Client: The target is a UVR domain-containing protein from Verrucomicrobiota.

Target sequence: MKSAYELAMERLQKGSPSVVLTAEQKAQLAEVDSSFNAKIAERKIFLSDQIKKAAASGKFDEVESLEKQLAADVRRLEEDCENKKENLRASWSTEN

Starting minibinder: SGAEKAALEAAQRAEILDILQVFRNYLLELKGLSEEQKGRIEGIIEKIDSIKAKINKISVKEAYRKLNSVADRIESAKEKIAEERAEEAAASS

Predicted structure:
Amino acid sequence: MKSAYELAMERLQKGSPSVVLTAEQKAQLAEVDSSFNAKIAERKIFLSDQIKKAAASGKFDEVESLEKQLAADVRRLEEDCENKKENLRASWSTEN
Amino acid sequence: SGAEKAALEAAQRAEILDILQVFRNYLLELKGLSEEQKGRIEGIIEKIDSIKAKINKISVKEAYRKLNSVADRIESAKEKIAEERAEEAAASS
Repeated sequence: MKSAYELAMERLQKGSPSVVLTAEQKAQLAEVDSSFNAKIAERKIFLSDQIKKAAASGKFDEVESLEKQLAADVRRLEEDCENKKENLRASWSTEN
Repeated sequence: SGAEKAALEAAQRAEILDILQVFRNYLLELKGLSEEQKGRIEGIIEKIDSIKAKINKISVKEAYRKLNSVADRIESAKEKIAEERAEEAAASS
């Protein structure tokens, strides 16, 4: 049995068989992903260290503030990544 | 003819909207998500809604490109969530 989601994916493939990214286009998107994943990892490491220090000192209001900062930073970086990928895809469409 | 092309494009846009709605429903049914995972899914839903809102302002070709991009994001998110759950399970053993 195929789910509604799986059937929709098949409909997409049937409706857009000519929308296929070249190997170079896929590599460019992967590079953007890799760049932002590295930025996210660096941010998590930095703030996790600060959170550990605050927790060890019993500064639980500071822990809460730092956790919110980390979540916001990750969300922003993920949005920036998707925006950059969207701009990249759009640049490939303007030639048509 | 121009009338035939317009009818075809209207049908293609309707098909894209229907697929987008199925994807949106699928995302809303996901359970057991962390707050970070919920944020990732919400971002995809926002993209889906953006495409739906501009469906008549972009070409059919561009709409299909955006739909394929959404499909790729959904598959990537599914893979990331599965990896995160596997790591979580290993850490608790």

Consultant: All structures and effects here come from computation, with none measured by experiment.

Client: What does R73I do in the binder's third helix?

Consultant: It gives a poorer predicted binder, so the starting design remains the incumbent. Both side chains rest against the target's E82, but isoleucine has no charge. Arginine probably suits that acidic neighborhood better.

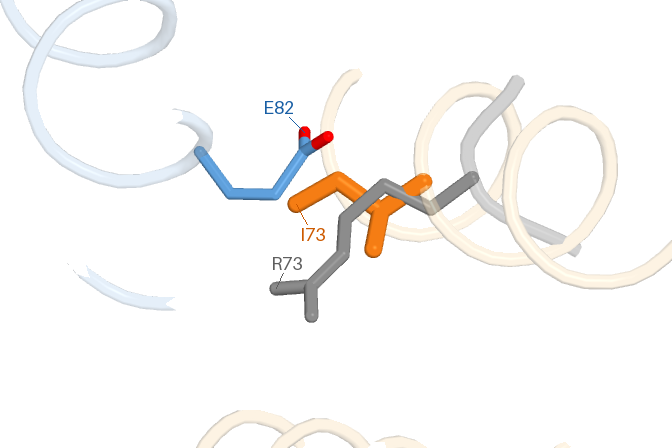
R73I beside target E82, with the old side chain gray, the new one orange and target residues blue. These views use one predicted model apiece and draw its polar contacts as dashes; some don't hold up in repeat predictions, and the text doesn't count them.

Client: What about E35L in the second helix with Y64W in the third?

Consultant: This candidate is more likely to bind, by the model, and becomes the incumbent. E35 has no lasting contact, whereas leucine lies against target K68 and A71. Tryptophan keeps the tyrosine's contacts with target L12, G15 and S16 and extends to P17. Binder R73 also gains a salt bridge to target E79. Added nonpolar contact plausibly helps, though neither replacement can take sole credit.

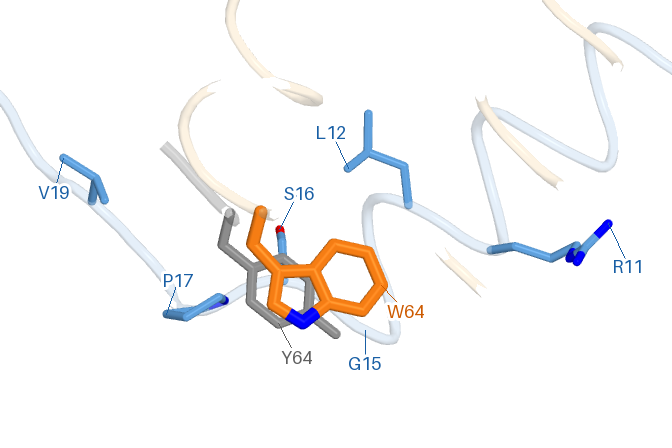
Y64W with target R11, L12, G15, S16, P17 and V19.

Client: And E42M in the second helix, paired with I74L in the third?

Consultant: Predicted binding is about the same, and the incumbent stays. Methionine gives up the glutamate's salt bridge to target R75 and only grazes it, while leucine meets target Y5 as isoleucine does. Each replacement may be tolerated, or their effects may cancel.

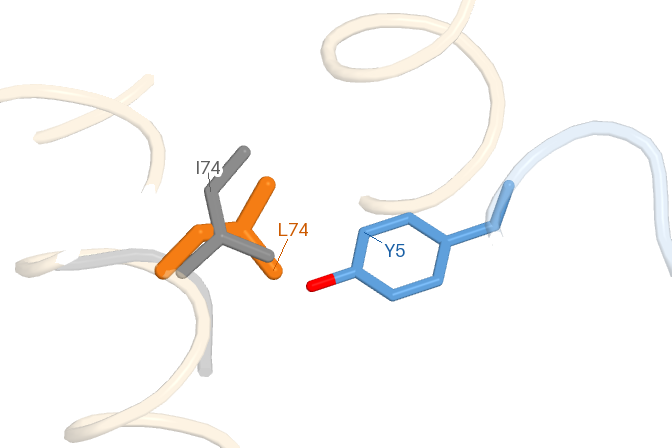
I74L next to target Y5.

Client: How does K52M fare in the second helix?

Consultant: It is computed to be neutral and is not kept. Neither lysine nor methionine makes steady contact with the target.

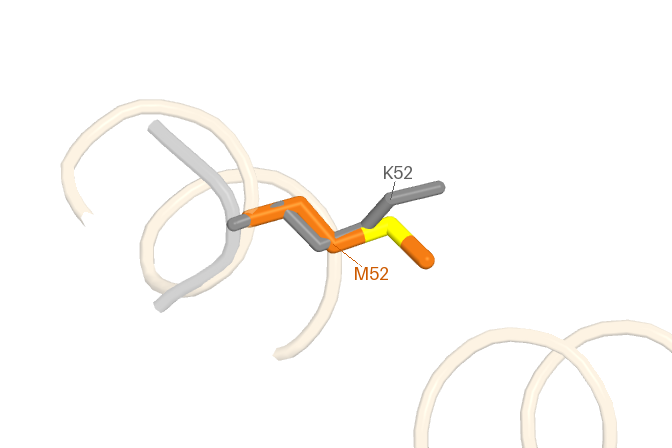
K52M, with no target residue near enough to draw.

Client: What happens with G39N, in the same helix?

Consultant: The model makes this candidate less likely to bind. The backbone of G39 hydrogen-bonds to target R75, but with asparagine that bond is gone and little contact remains. Having no side chain may be what lets the arginine approach.

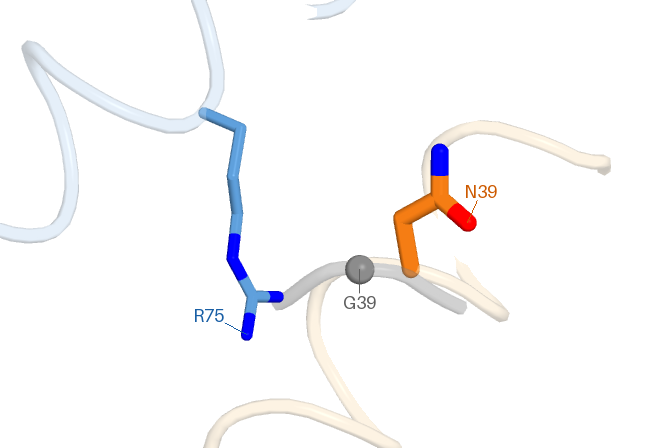
G39N beside target R75.

Client: What about E4A, near the binder's N-terminus?

Consultant: It is neither a better nor a poorer predicted binder, so the incumbent stands. Neither side chain engages the target, so there is little to gain or lose.

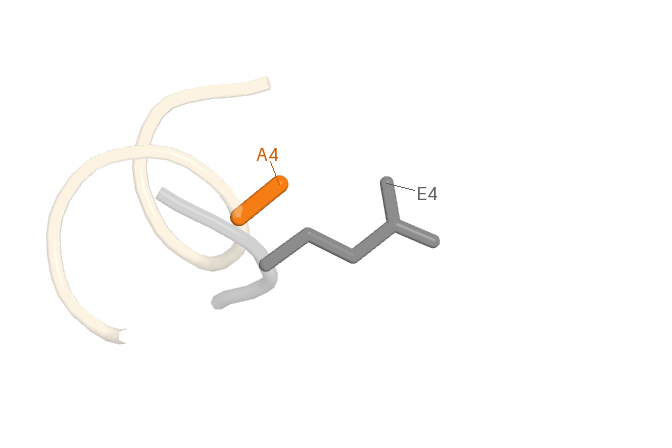
E4A, with no target residue close enough to show.

Client: How do E36D in the second helix and N68R in the third work together?

Consultant: The pair is computed to be unfavorable. The shorter aspartate loses the glutamate's salt bridge to target K44 and its contact with V74. Arginine keeps the asparagine's contact with target L12, hydrogen-bonds to Q13 and the S16 backbone, and reaches S18. Meanwhile, binder I19 loses target A8 and L12, and binder L35 loses target A71. The new contacts apparently fail to repay these losses, but the blame cannot be divided.

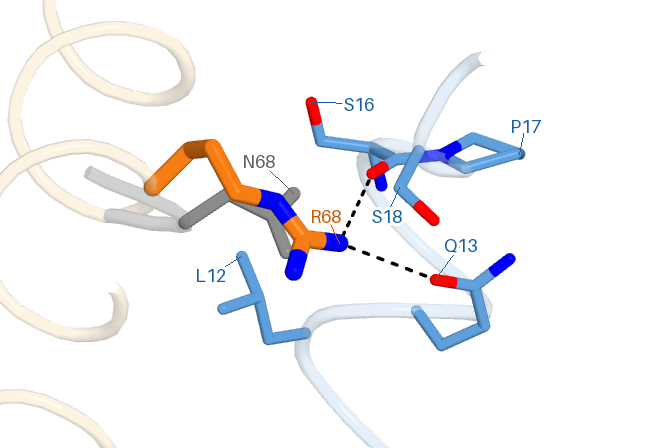
N68R among target L12, Q13, S16, P17 and S18.

Client: And F23H in the first helix with R40L in the second?

Consultant: That makes a poorer predicted binder. Phenylalanine spans target Y5, A8 and M9, while the smaller, more polar histidine reaches only Y5. Leucine still touches target E78 but cannot form the arginine's salt bridge. Either loss could account for the result.

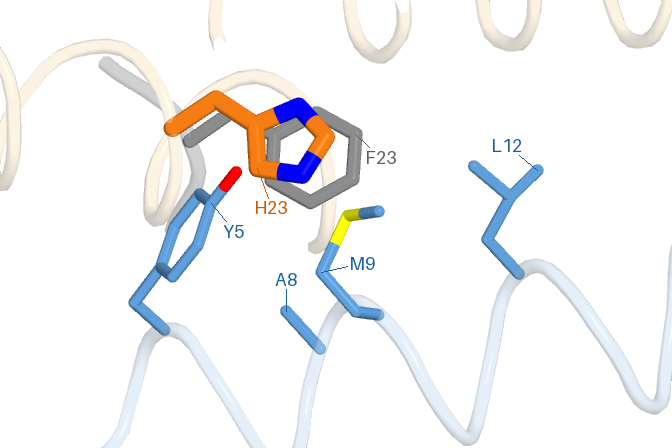
F23H with target Y5, A8, M9 and L12.

Client: What does E36V do?

Consultant: It yields a better predicted binder, which becomes the incumbent. Glutamate forms a salt bridge with target K44 and touches V74, but sits near the like-charged E78. Valine nestles against target L70, A71 and V74. Covering this nonpolar patch and removing the repulsion seem to outweigh the lost bridge. Aspartate, tried earlier, keeps the charge and covers none of the patch.

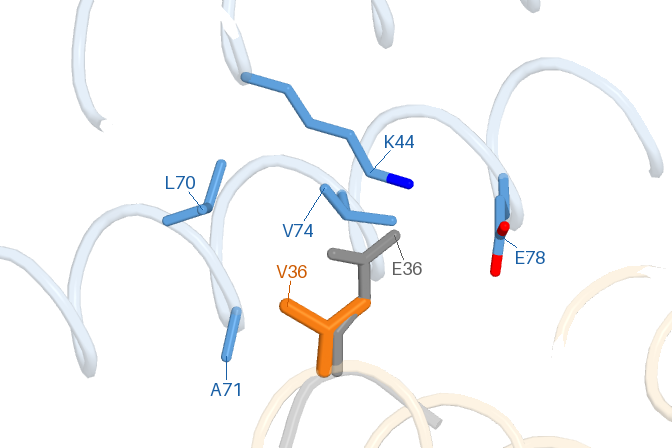
E36V with target K44, L70, A71, V74 and E78.

Client: How about G43E, further along that helix?

Consultant: By the model, it is far less likely to bind. Glycine only brushes target R75, whereas glutamate puts a negative charge near target E79. Binder L35 loses target K68 and A71, and binder V36 loses target L70. Repulsion and added bulk probably displace the helix.

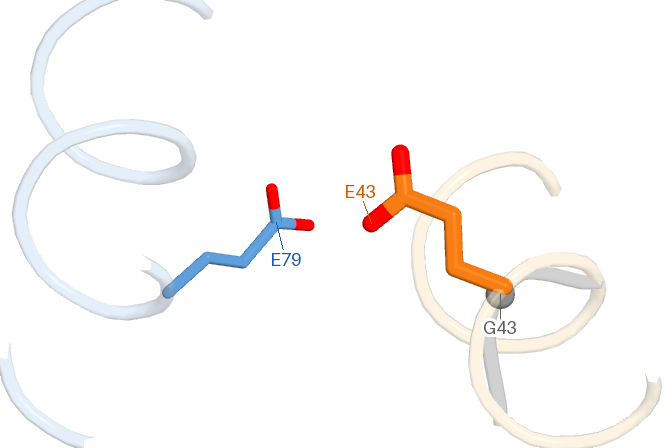
G43E near target E79, with the old binder overlaid on the new pose.

Client: What comes of Y26L in the first helix together with R73Y?

Consultant: The combination is computed to be strongly unfavorable. Leucine still meets target Y5, though without an aromatic ring. At binder position 73, tyrosine trades the arginine's packing against target E82 for glancing contact with E82 and K85. Binder L35 and V36 lose contacts too. Removing the positive charge may again be costly, but Y26L could share the blame.

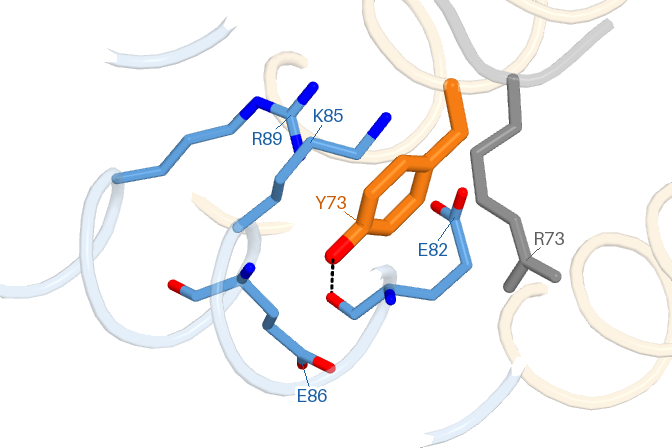
R73Y with target E82, K85, E86 and R89.

Client: And L35G combined with G39L?

Consultant: This is a much poorer predicted binder. Glycine gives up the leucine's contacts with target K68 and A71. The new L39 reaches A71, but binder V36 loses target L70 and V74, and binder E42 loses its salt bridge to target R75. Bulk at 39 may hold the helix away, consistent with G39N, although losing L35 could matter as much.

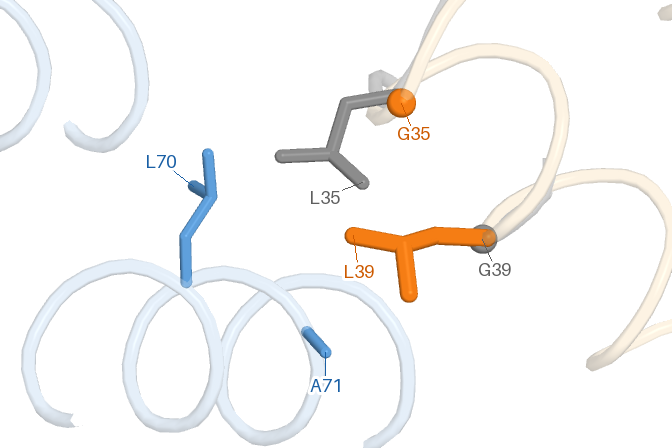
L35G and G39L near target L70 and A71, with the old binder overlaid on the new pose.

Client: What if L35E and V36E restore the starting residues there?

Consultant: The result is computed to be unfavorable, so L35 and V36 stay. E35 has no stable contact. E36 regains its salt bridge to target K44 and keeps V74, but loses L70 and A71 and again sits near E78. This supports a preference for nonpolar side chains on this patch.

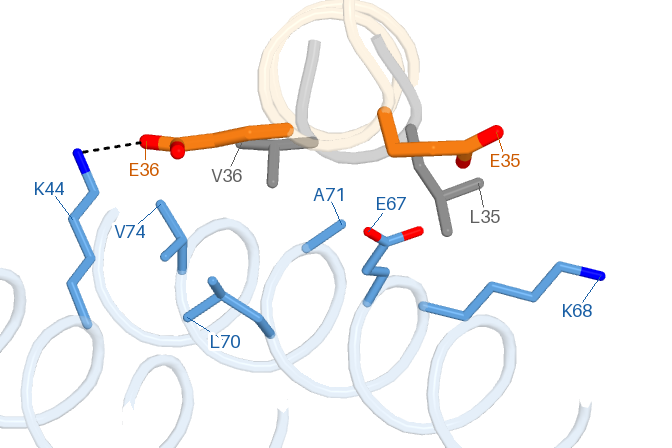
V36E and L35E with target K44, E67, K68, L70, A71 and V74.

Client: How does V22L fare in the first helix?

Consultant: It is about as likely to bind, by the model, and is not adopted. Leucine keeps the valine's contacts with target A4 and A8 and adds L7. The extra reach brings no clear benefit.

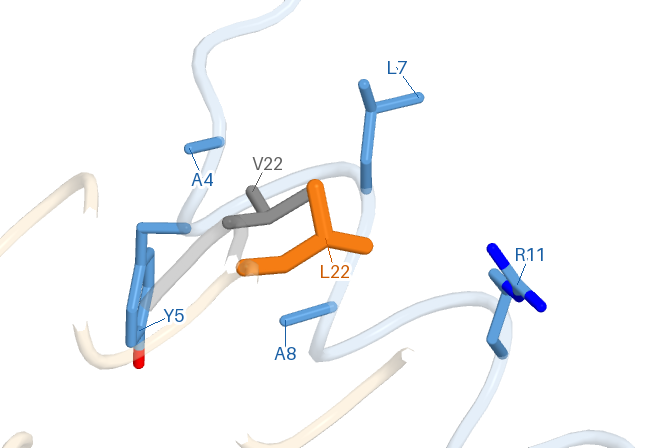
V22L with target A4, Y5, L7, A8 and R11.

Client: What about Y26W?

Consultant: Predicted binding is essentially unchanged, and the incumbent holds. Both rings lie against target Y5, and the larger one finds no new partner.

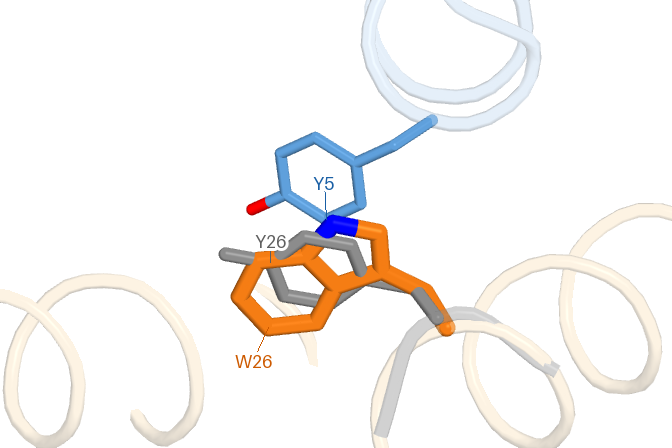
Y26W beside target Y5.

Client: And K31P, in the loop between the binder's first two helices?

Consultant: It is computed to be favorable and becomes the incumbent. Neither lysine nor proline has a steady target contact. Elsewhere, binder S69 gains a hydrogen bond to target R89, and binder E84 a salt bridge to target K44. Proline may stiffen the loop and help position the helices, but local contacts do not explain the gain.

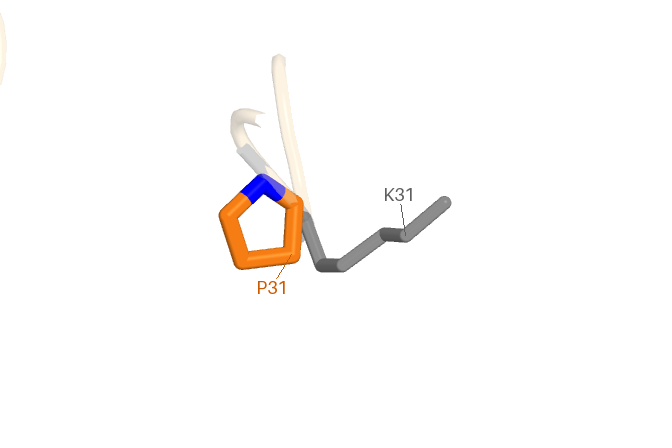
K31P, with no target residue within drawing range.

Client: Which design is best overall?

Consultant: The one carrying K31P, E35L, E36V and Y64W. It is a far better predicted binder than the start, with a confidently modelled interface.

Its sequence: SGAEKAALEAAQRAEILDILQVFRNYLLELPGLSLVQKGRIEGIIEKIDSIKAKINKISVKEAWRKLNSVADRIESAKEKIAEERAEEAAASS

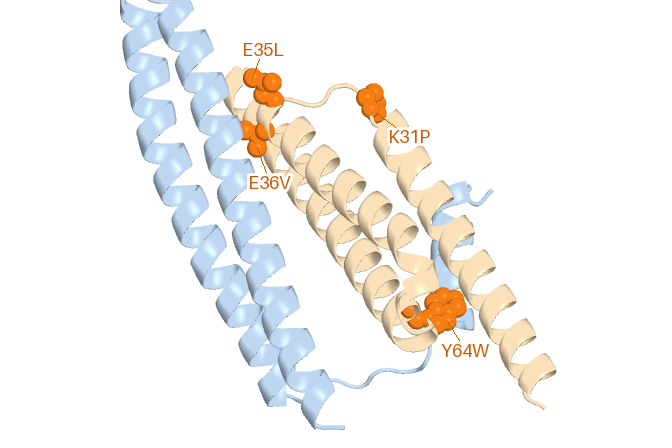
The final complex, with the target pale blue, the binder pale orange and side chains that differ from the start as orange spheres.

Client: So what does this target want from a binder?

Consultant: The predictions favor nonpolar cover on two patches. Along the target's stretch from A4 to P17, the binder supplies aliphatic I19, V22, L67, A71 and I74 and aromatic F23, Y26 and W64. More bulk at 22 or 26 adds nothing clear. Around the target's own A71 and V74, the predictions prefer binder L35 and V36 to glutamates.

Complementary charges border these patches. Binder E15 and D18 pair with target R11, binder E42 and E46 with target R75, and binder E84 with target K44. Binder R40, R73 and K80 face the target's acidic E78, E79 and E82. Binder N68, S69 and E75 hydrogen-bond to target S16, R89 and Y5, respectively. Many of these residues are never varied, so their individual worth is uncertain.

The predictions also favor proline at binder position 31 and glycine at 39 and 43. They argue against crowding those glycine positions, placing acidic side chains near target E78 or E79, and removing the positive charge of binder R73.